An arginine followed by a glycine marked the loop at the center of the nanobody's site on the target, a cell wall-associated NlpC family hydrolase from Nonomuraea. All structures and outcomes described here were predicted by a model, and none came from experiment.

Target: MTRKRPALAAVLLFCCMGSGYESVNAGERALNAALEMRGVPYSWGGGGANGPSFGIGRGATTVGFDCSGLTQYAWARAGVRIKRTARGQWRNGWPVPEGQVRPGDLVFYDSNPVSPGPEHVGIAVDGERIVHASSTGGFVTFAPLVRRGYMGAVRPAETAPTTSEAATG

Starting nanobody: QVQLQESGGGLVQAGGSLRLSCAASGYTVSTLIVGWYRQAPGKEREFVAAIFGGDITAYADSVKGRFTISRDNAKNTVYLQMNSLKPEDTAVYYCAATTALGETIREYWGQGTQVTVSS

Predicted complex (target, then binder):
Amino acid sequence: MTRKRPALAAVLLFCCMGSGYESVNAGERALNAALEMRGVPYSWGGGGANGPSFGIGRGATTVGFDCSGLTQYAWARAGVRIKRTARGQWRNGWPVPEGQVRPGDLVFYDSNPVSPGPEHVGIAVDGERIVHASSTGGFVTFAPLVRRGYMGAVRPAETAPTTSEAATG
Amino acid sequence: QVQLQESGGGLVQAGGSLRLSCAASGYTVSTLIVGWYRQAPGKEREFVAAIFGGDITAYADSVKGRFTISRDNAKNTVYLQMNSLKPEDTAVYYCAATTALGETIREYWGQGTQVTVSS
């Protein structure tokens, strides 16, 4: 399995820095919201559009996020509603071609190939890293985008279904 | 390194109010995740309230509507306003903070402050 590292995120960040511009796309807003959550504990079944919460089962005593709760929160802060589960998020976004991942895109992993669909999701920081709620006992933190189980990426499809670069949507 | 100092505990009659303070040093409070926990004698420590990035807050069900957590960046301090206090709120209250330093996540705890609510 070969993973690729797109350079698109670096170009976008460079173009947006230091210009005093007024347009920040929804993906960048979602990413910024997720970055503000770094250090929040992982909580199985925890969190969602309204922020961290108690989870369920093994997460019932921890206030935080699971992987798809963090992504739902992040995109809610950008004004975009996405599904609560990683599988739902995978099924309801625009596919992002290999090498075209941008800040804010949802990146999916299937670490258990015998079960259908993705078990994990993170938010692209750039072409090399994600921010994610890692796992039980962990926190919202950075991880490599290129890693075992990579399934692909999607871009949430609410108001900007176009492939335009981060224009208003 | 982060140091946390709680204050504002004391004795209060049921129905009264107290405001706890958690003063942070060694780190800017606006970049911390700060929580309040409490422990009554013979019981496990339990979550009370937390303030996260973007001033997002969370509360235990037992304190929702009565307690409010807030942050004052100018004083580098997090507050827990406790209203409508009940005897079951009696506990040692601890401030705890989590930082994200690059790839490292660290937790810090204060010494605790006693809150006693008389019936």

Residues were numbered sequentially along each chain, without an antibody scheme. Initially, binder F47 in the framework lay against target F54 and V63, while CDR1 and CDR2 met the surface around target V40. CDR3 ran across target R38, G39, F139 and F142. This nanobody served as the first working design.

Design 1 carried F52I+G54K+G102W. Binder F52 had rested against target M37, V40 and P52, binder G54 had grazed target E36, and binder G102 had made a backbone hydrogen bond to target R38. For this combination, predicted binding was far lower. No reliable pose emerged, so loss of the aromatic ring was only one possible cause.

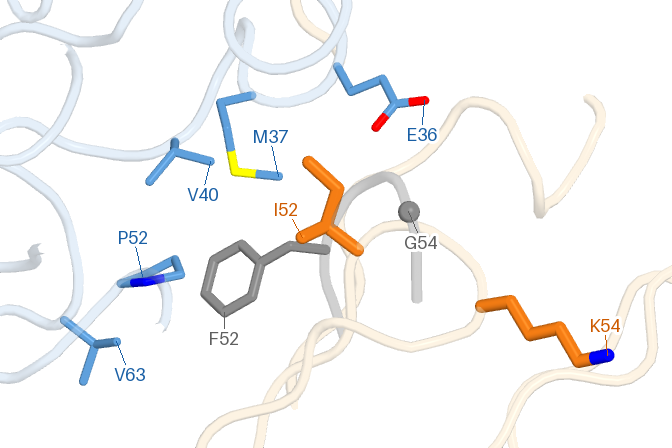
Binder F52I+G54K overlaid on the earlier pose, with old side chains gray, new ones orange, and target E36, M37, V40, P52 and V63 blue. Only one of the repeated predictions is pictured each time, with dashes for its possible hydrogen bonds; a bond that most other predictions lack is treated as absent in the text.

Design 2 introduced I33E+T98H. Both original residues had touched target G39, and the isoleucine also target V40. Checked in silico, the pair looked like a large downgrade. Its placement was uncertain, but a carboxylate and a larger ring may have fitted poorly against this uncharged stretch.

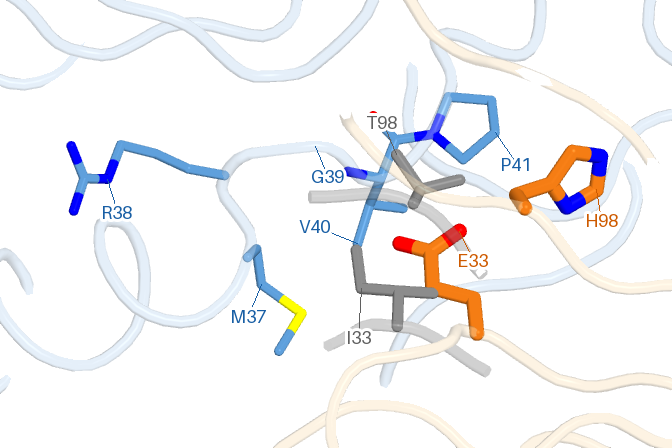
Binder I33E+T98H beside target M37, R38, G39, V40 and P41.

Design 3 combined G53Y+I56V+A100W. The glycine had lightly touched target E36 and M37, the isoleucine had skimmed target G51, P52 and Y73, and the alanine had leaned on target R38. Modelled engagement of the target waned sharply. No contacts could be trusted, although crowding by the added aromatics was plausible.

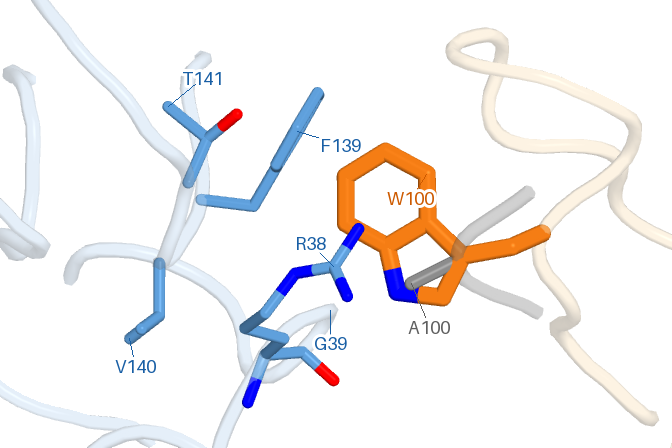
Binder A100W near target R38, G39, F139, V140 and T141.

Design 4 carried F52I+A58L+T98V. The phenylalanine had covered target M37, V40 and P52, the alanine had just reached target P52 and V63, and the threonine had met target G39. By the model's reckoning, this was a far weaker binder than the working design. Its pose was unresolved, and F52I, though shared with design 1, was never isolated.

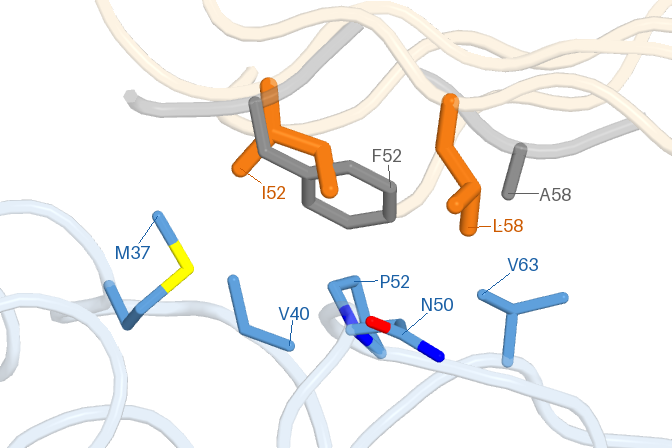
Binder F52I+A58L with target M37, V40, N50, P52 and V63.

Design 5, F52P+I105A, replaced the same phenylalanine and a CDR3 isoleucine that had lain against target G39 and F139. Following these changes, the target was expected to be bound far less well. The model settled on no arrangement, perhaps because both changes removed hydrophobic surface.

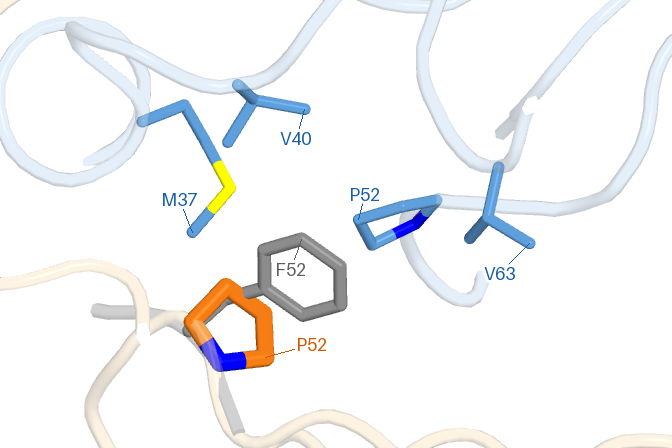
Binder F52P overlaid on the earlier pose, with target M37, V40, P52 and V63.

Design 6 introduced I56F+G102W+I105F. The old residues had, respectively, skimmed target G51, P52 and Y73, hydrogen-bonded to target R38, and contacted target G39 and F139. For this variant, computed binding was much lower. The new rings may have been too bulky, but there was no dependable pose to show it.

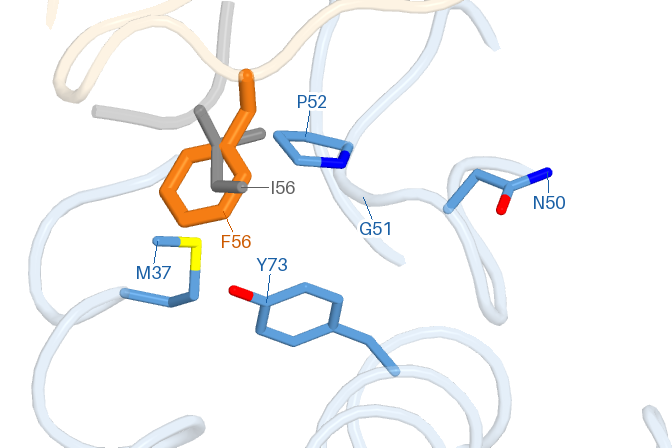
Binder I56F beside target M37, N50, G51, P52 and Y73.

Design 7 altered the same positions and contacts with I56Y+G102D+I105V. In silico, it looked like a steep downgrade. The binder could not be placed with confidence, leaving the loss unexplained.

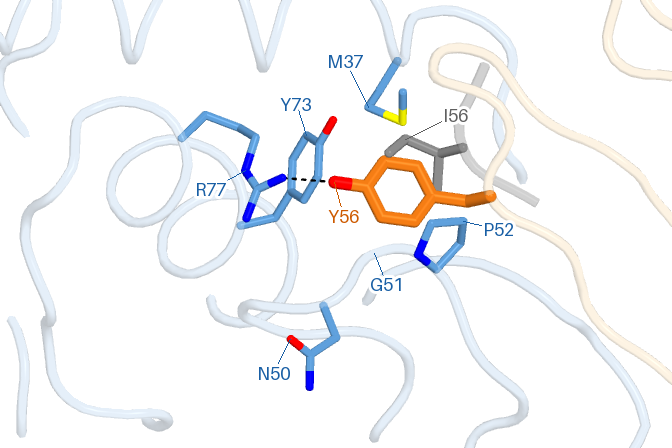
Binder I56Y beside target M37, N50, G51, P52, Y73 and R77.

Design 8 combined I33F+G54D+I105F. The isoleucines had both contacted target G39, and the glycine had grazed target E36. Predicted engagement fell off markedly. No pose was reliable, though aspartate might have repelled target E36 and the rings might have crowded the loop.

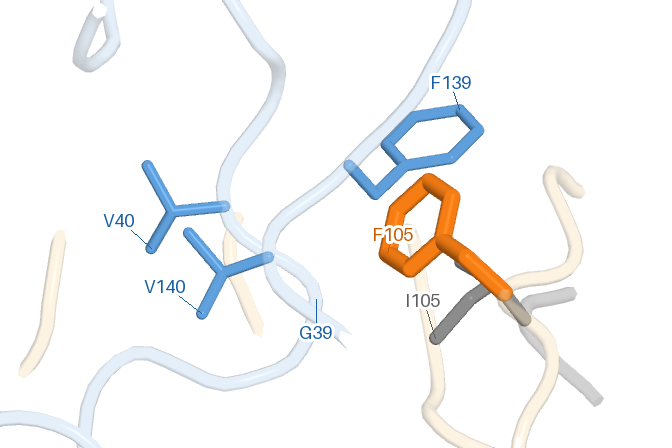
Binder I105F near target G39, V40, F139 and V140.

Design 9 carried I33T+A100I+G102E. The isoleucine had sat against target G39 and V40, and the other two residues had engaged target R38. The model judged this a weaker binder than the working design. The drop was less severe than the preceding ones, for reasons the uncertain pose did not reveal.

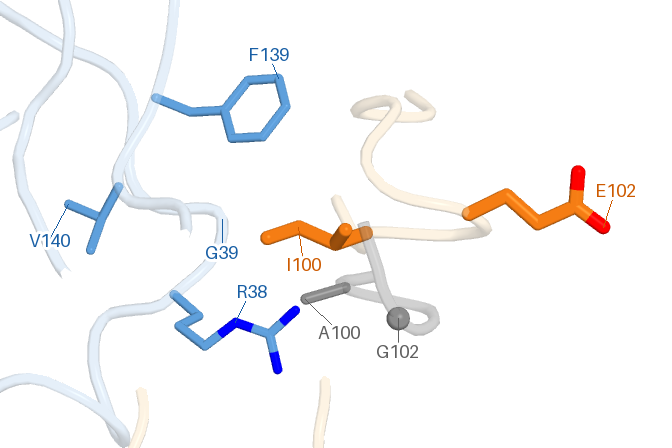
Binder A100I+G102E with target R38, G39, F139 and V140.

Design 10 changed CDR3 with G102E+I105P+R106P. The glycine had bonded to target R38 and the isoleucine had met target G39 and F139, whereas the arginine had no lasting contact. After these changes, much poorer binding was expected. No clear pose formed, possibly because consecutive prolines distorted CDR3. The starting nanobody remained the working design.

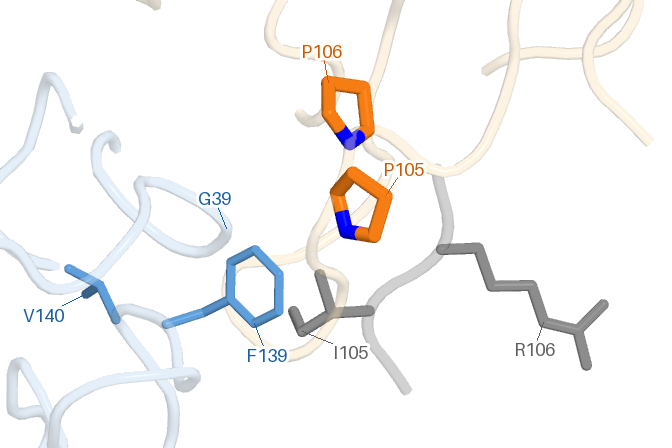
Binder I105P+R106P overlaid on the earlier pose, with target G39, F139 and V140.

Design 11 introduced I33N+I56V+G102Q. Binder I33 had touched target G39 and V40, binder I56 had skimmed target G51, P52 and Y73, and binder G102 had bonded to target R38. For this set, predicted binding was far higher, and it became the working design. Binder N33 hydrogen-bonded to the backbone of target R38, binder V56 settled against target M37, and binder Q102 kept the backbone bond. Binder T98 gained a hydrogen bond to the target G39 backbone and contact with target F139, while binder A100 gained a backbone hydrogen bond to target R38. A small amide may have satisfied the loop's polar backbone as isoleucine could not, although no change was tested alone.

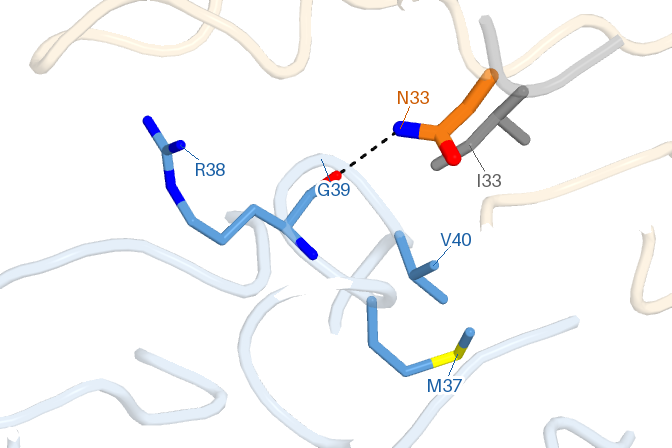
Binder I33N beside target M37, R38, G39 and V40.

Design 12 added A100R+I105L+E107R. The alanine had bonded to target R38, the isoleucine had met target G39 and F139, and the glutamate had rested on target F139. Checked computationally, it looked like an upgrade and was carried forward. Binder R100 kept the backbone bond and lay along target E36 and R38, binder L105 contacted target F139 and T141, and binder R107 stayed on target F139. The long arginine at binder position 100 and the differently branched leucine plausibly broadened the interface.

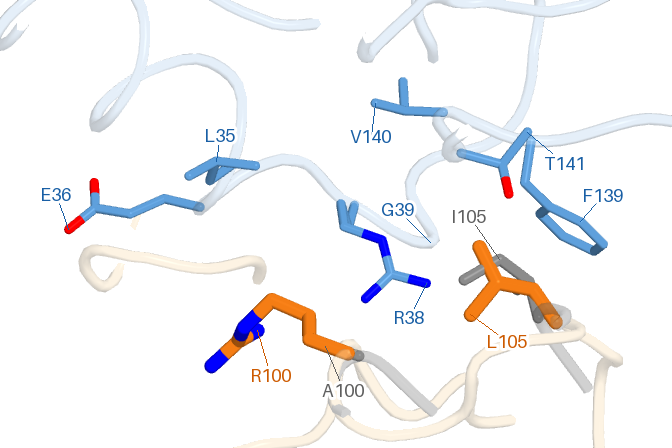
Binder A100R+I105L with target E36, R38, G39, F139 and T141.

Design 13 added G54R+A58V, at positions that had only brushed target E36 and V63, respectively. Modelled engagement intensified, and both changes entered the working design. Binder R54 formed a salt bridge with target E36, binder V58 fitted against target P52 and V63, and binder F52 regained contact with target M37. Charge pairing and fuller hydrophobic packing could each have contributed.

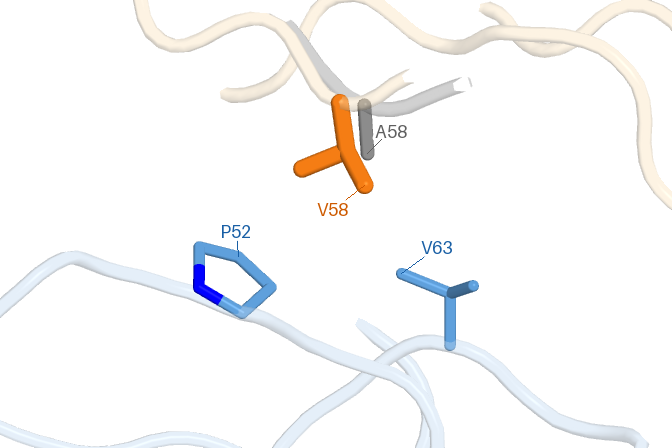
Binder A58V beside target P52 and V63.

Design 14 introduced G53D+V58P. The glycine had grazed target E36 and M37, and the valine had contacted target P52 and V63. By the model's estimate, this was a far weaker binder than the working design. Binder D53 sat close to the like-charged target E36, and binder P58 retained only target V63. Binder F52 lost target V63, binder T98 its bond to target G39, and binder R100 its contact with target E36. Repulsion, proline's rigidity or both may have shifted the interface.

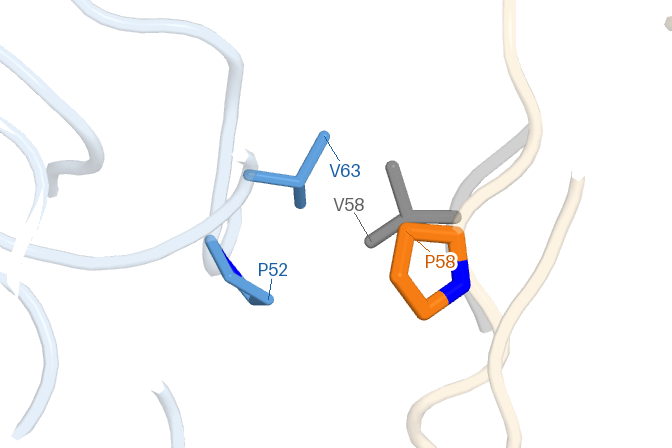
Binder V58P beside target P52 and V63.

Design 15 carried N33Y+R54K+Q102W. The asparagine and glutamine had hydrogen-bonded to target R38, and the arginine had paired with target E36. Following these changes, the target was predicted to be bound far worse than by the working design. Binder Y33 lay against target P41 instead, binder K54 scarcely reached target E36, and binder W102 had no stable contact. Binder L32 gained contact with target R38, but binder R100 lost its packing and hydrogen bond, leaving its charge near that arginine. The bulky rings may have displaced the binder from the loop.

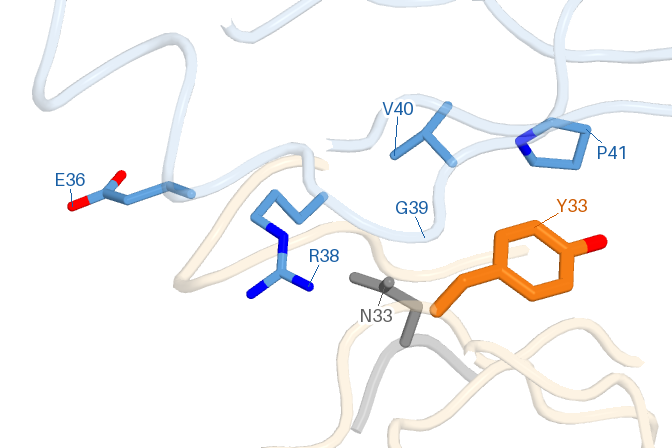
Binder N33Y with target E36, R38, G39, V40 and P41.

Design 13 was the best overall, carrying I33N+G54R+I56V+A58V+A100R+G102Q+I105L+E107R. It was predicted to bind far better than the starting nanobody, with a confidently modelled interface.

Final nanobody: QVQLQESGGGLVQAGGSLRLSCAASGYTVSTLNVGWYRQAPGKEREFVAAIFGRDVTVYADSVKGRFTISRDNAKNTVYLQMNSLKPEDTAVYYCAATTRLQETLRRYWGQGTQVTVSS

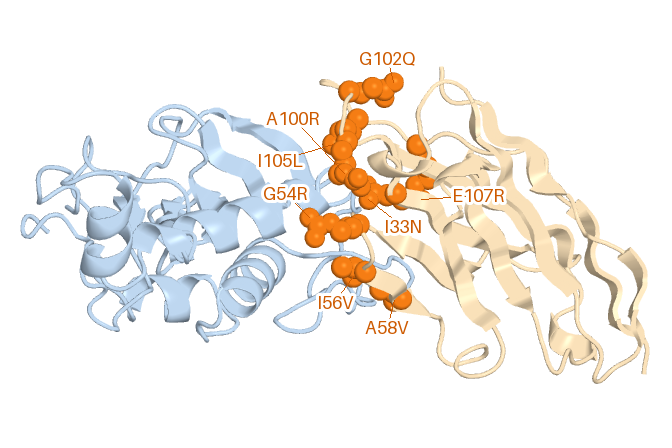
The final complex, with the target pale blue, the binder pale orange and side chains that differ from the start as orange spheres.

Overall, the predictions favored hydrogen bonding to target R38 and G39, flanked by hydrophobic packing. The small polar side chains of binder N33 and T98 bonded to the loop's backbone, while binder R100 and Q102 made backbone hydrogen bonds to target R38. On one flank, aromatic binder F47 and F52 and compact binder V56 and V58 covered the patch around target M37, P52, F54 and V63, and positively charged binder R54 paired with target E36. On the other, aliphatic binder L105 met target F139 and T141.

The predictions disfavored designs that replaced binder F52, put acids near target E36, introduced prolines at the interface, or placed aromatics at binder positions 33, 53, 56, 100, 102 or 105. Because every design combined several changes, these preferences held for combinations, and the share of any single residue remained an inference.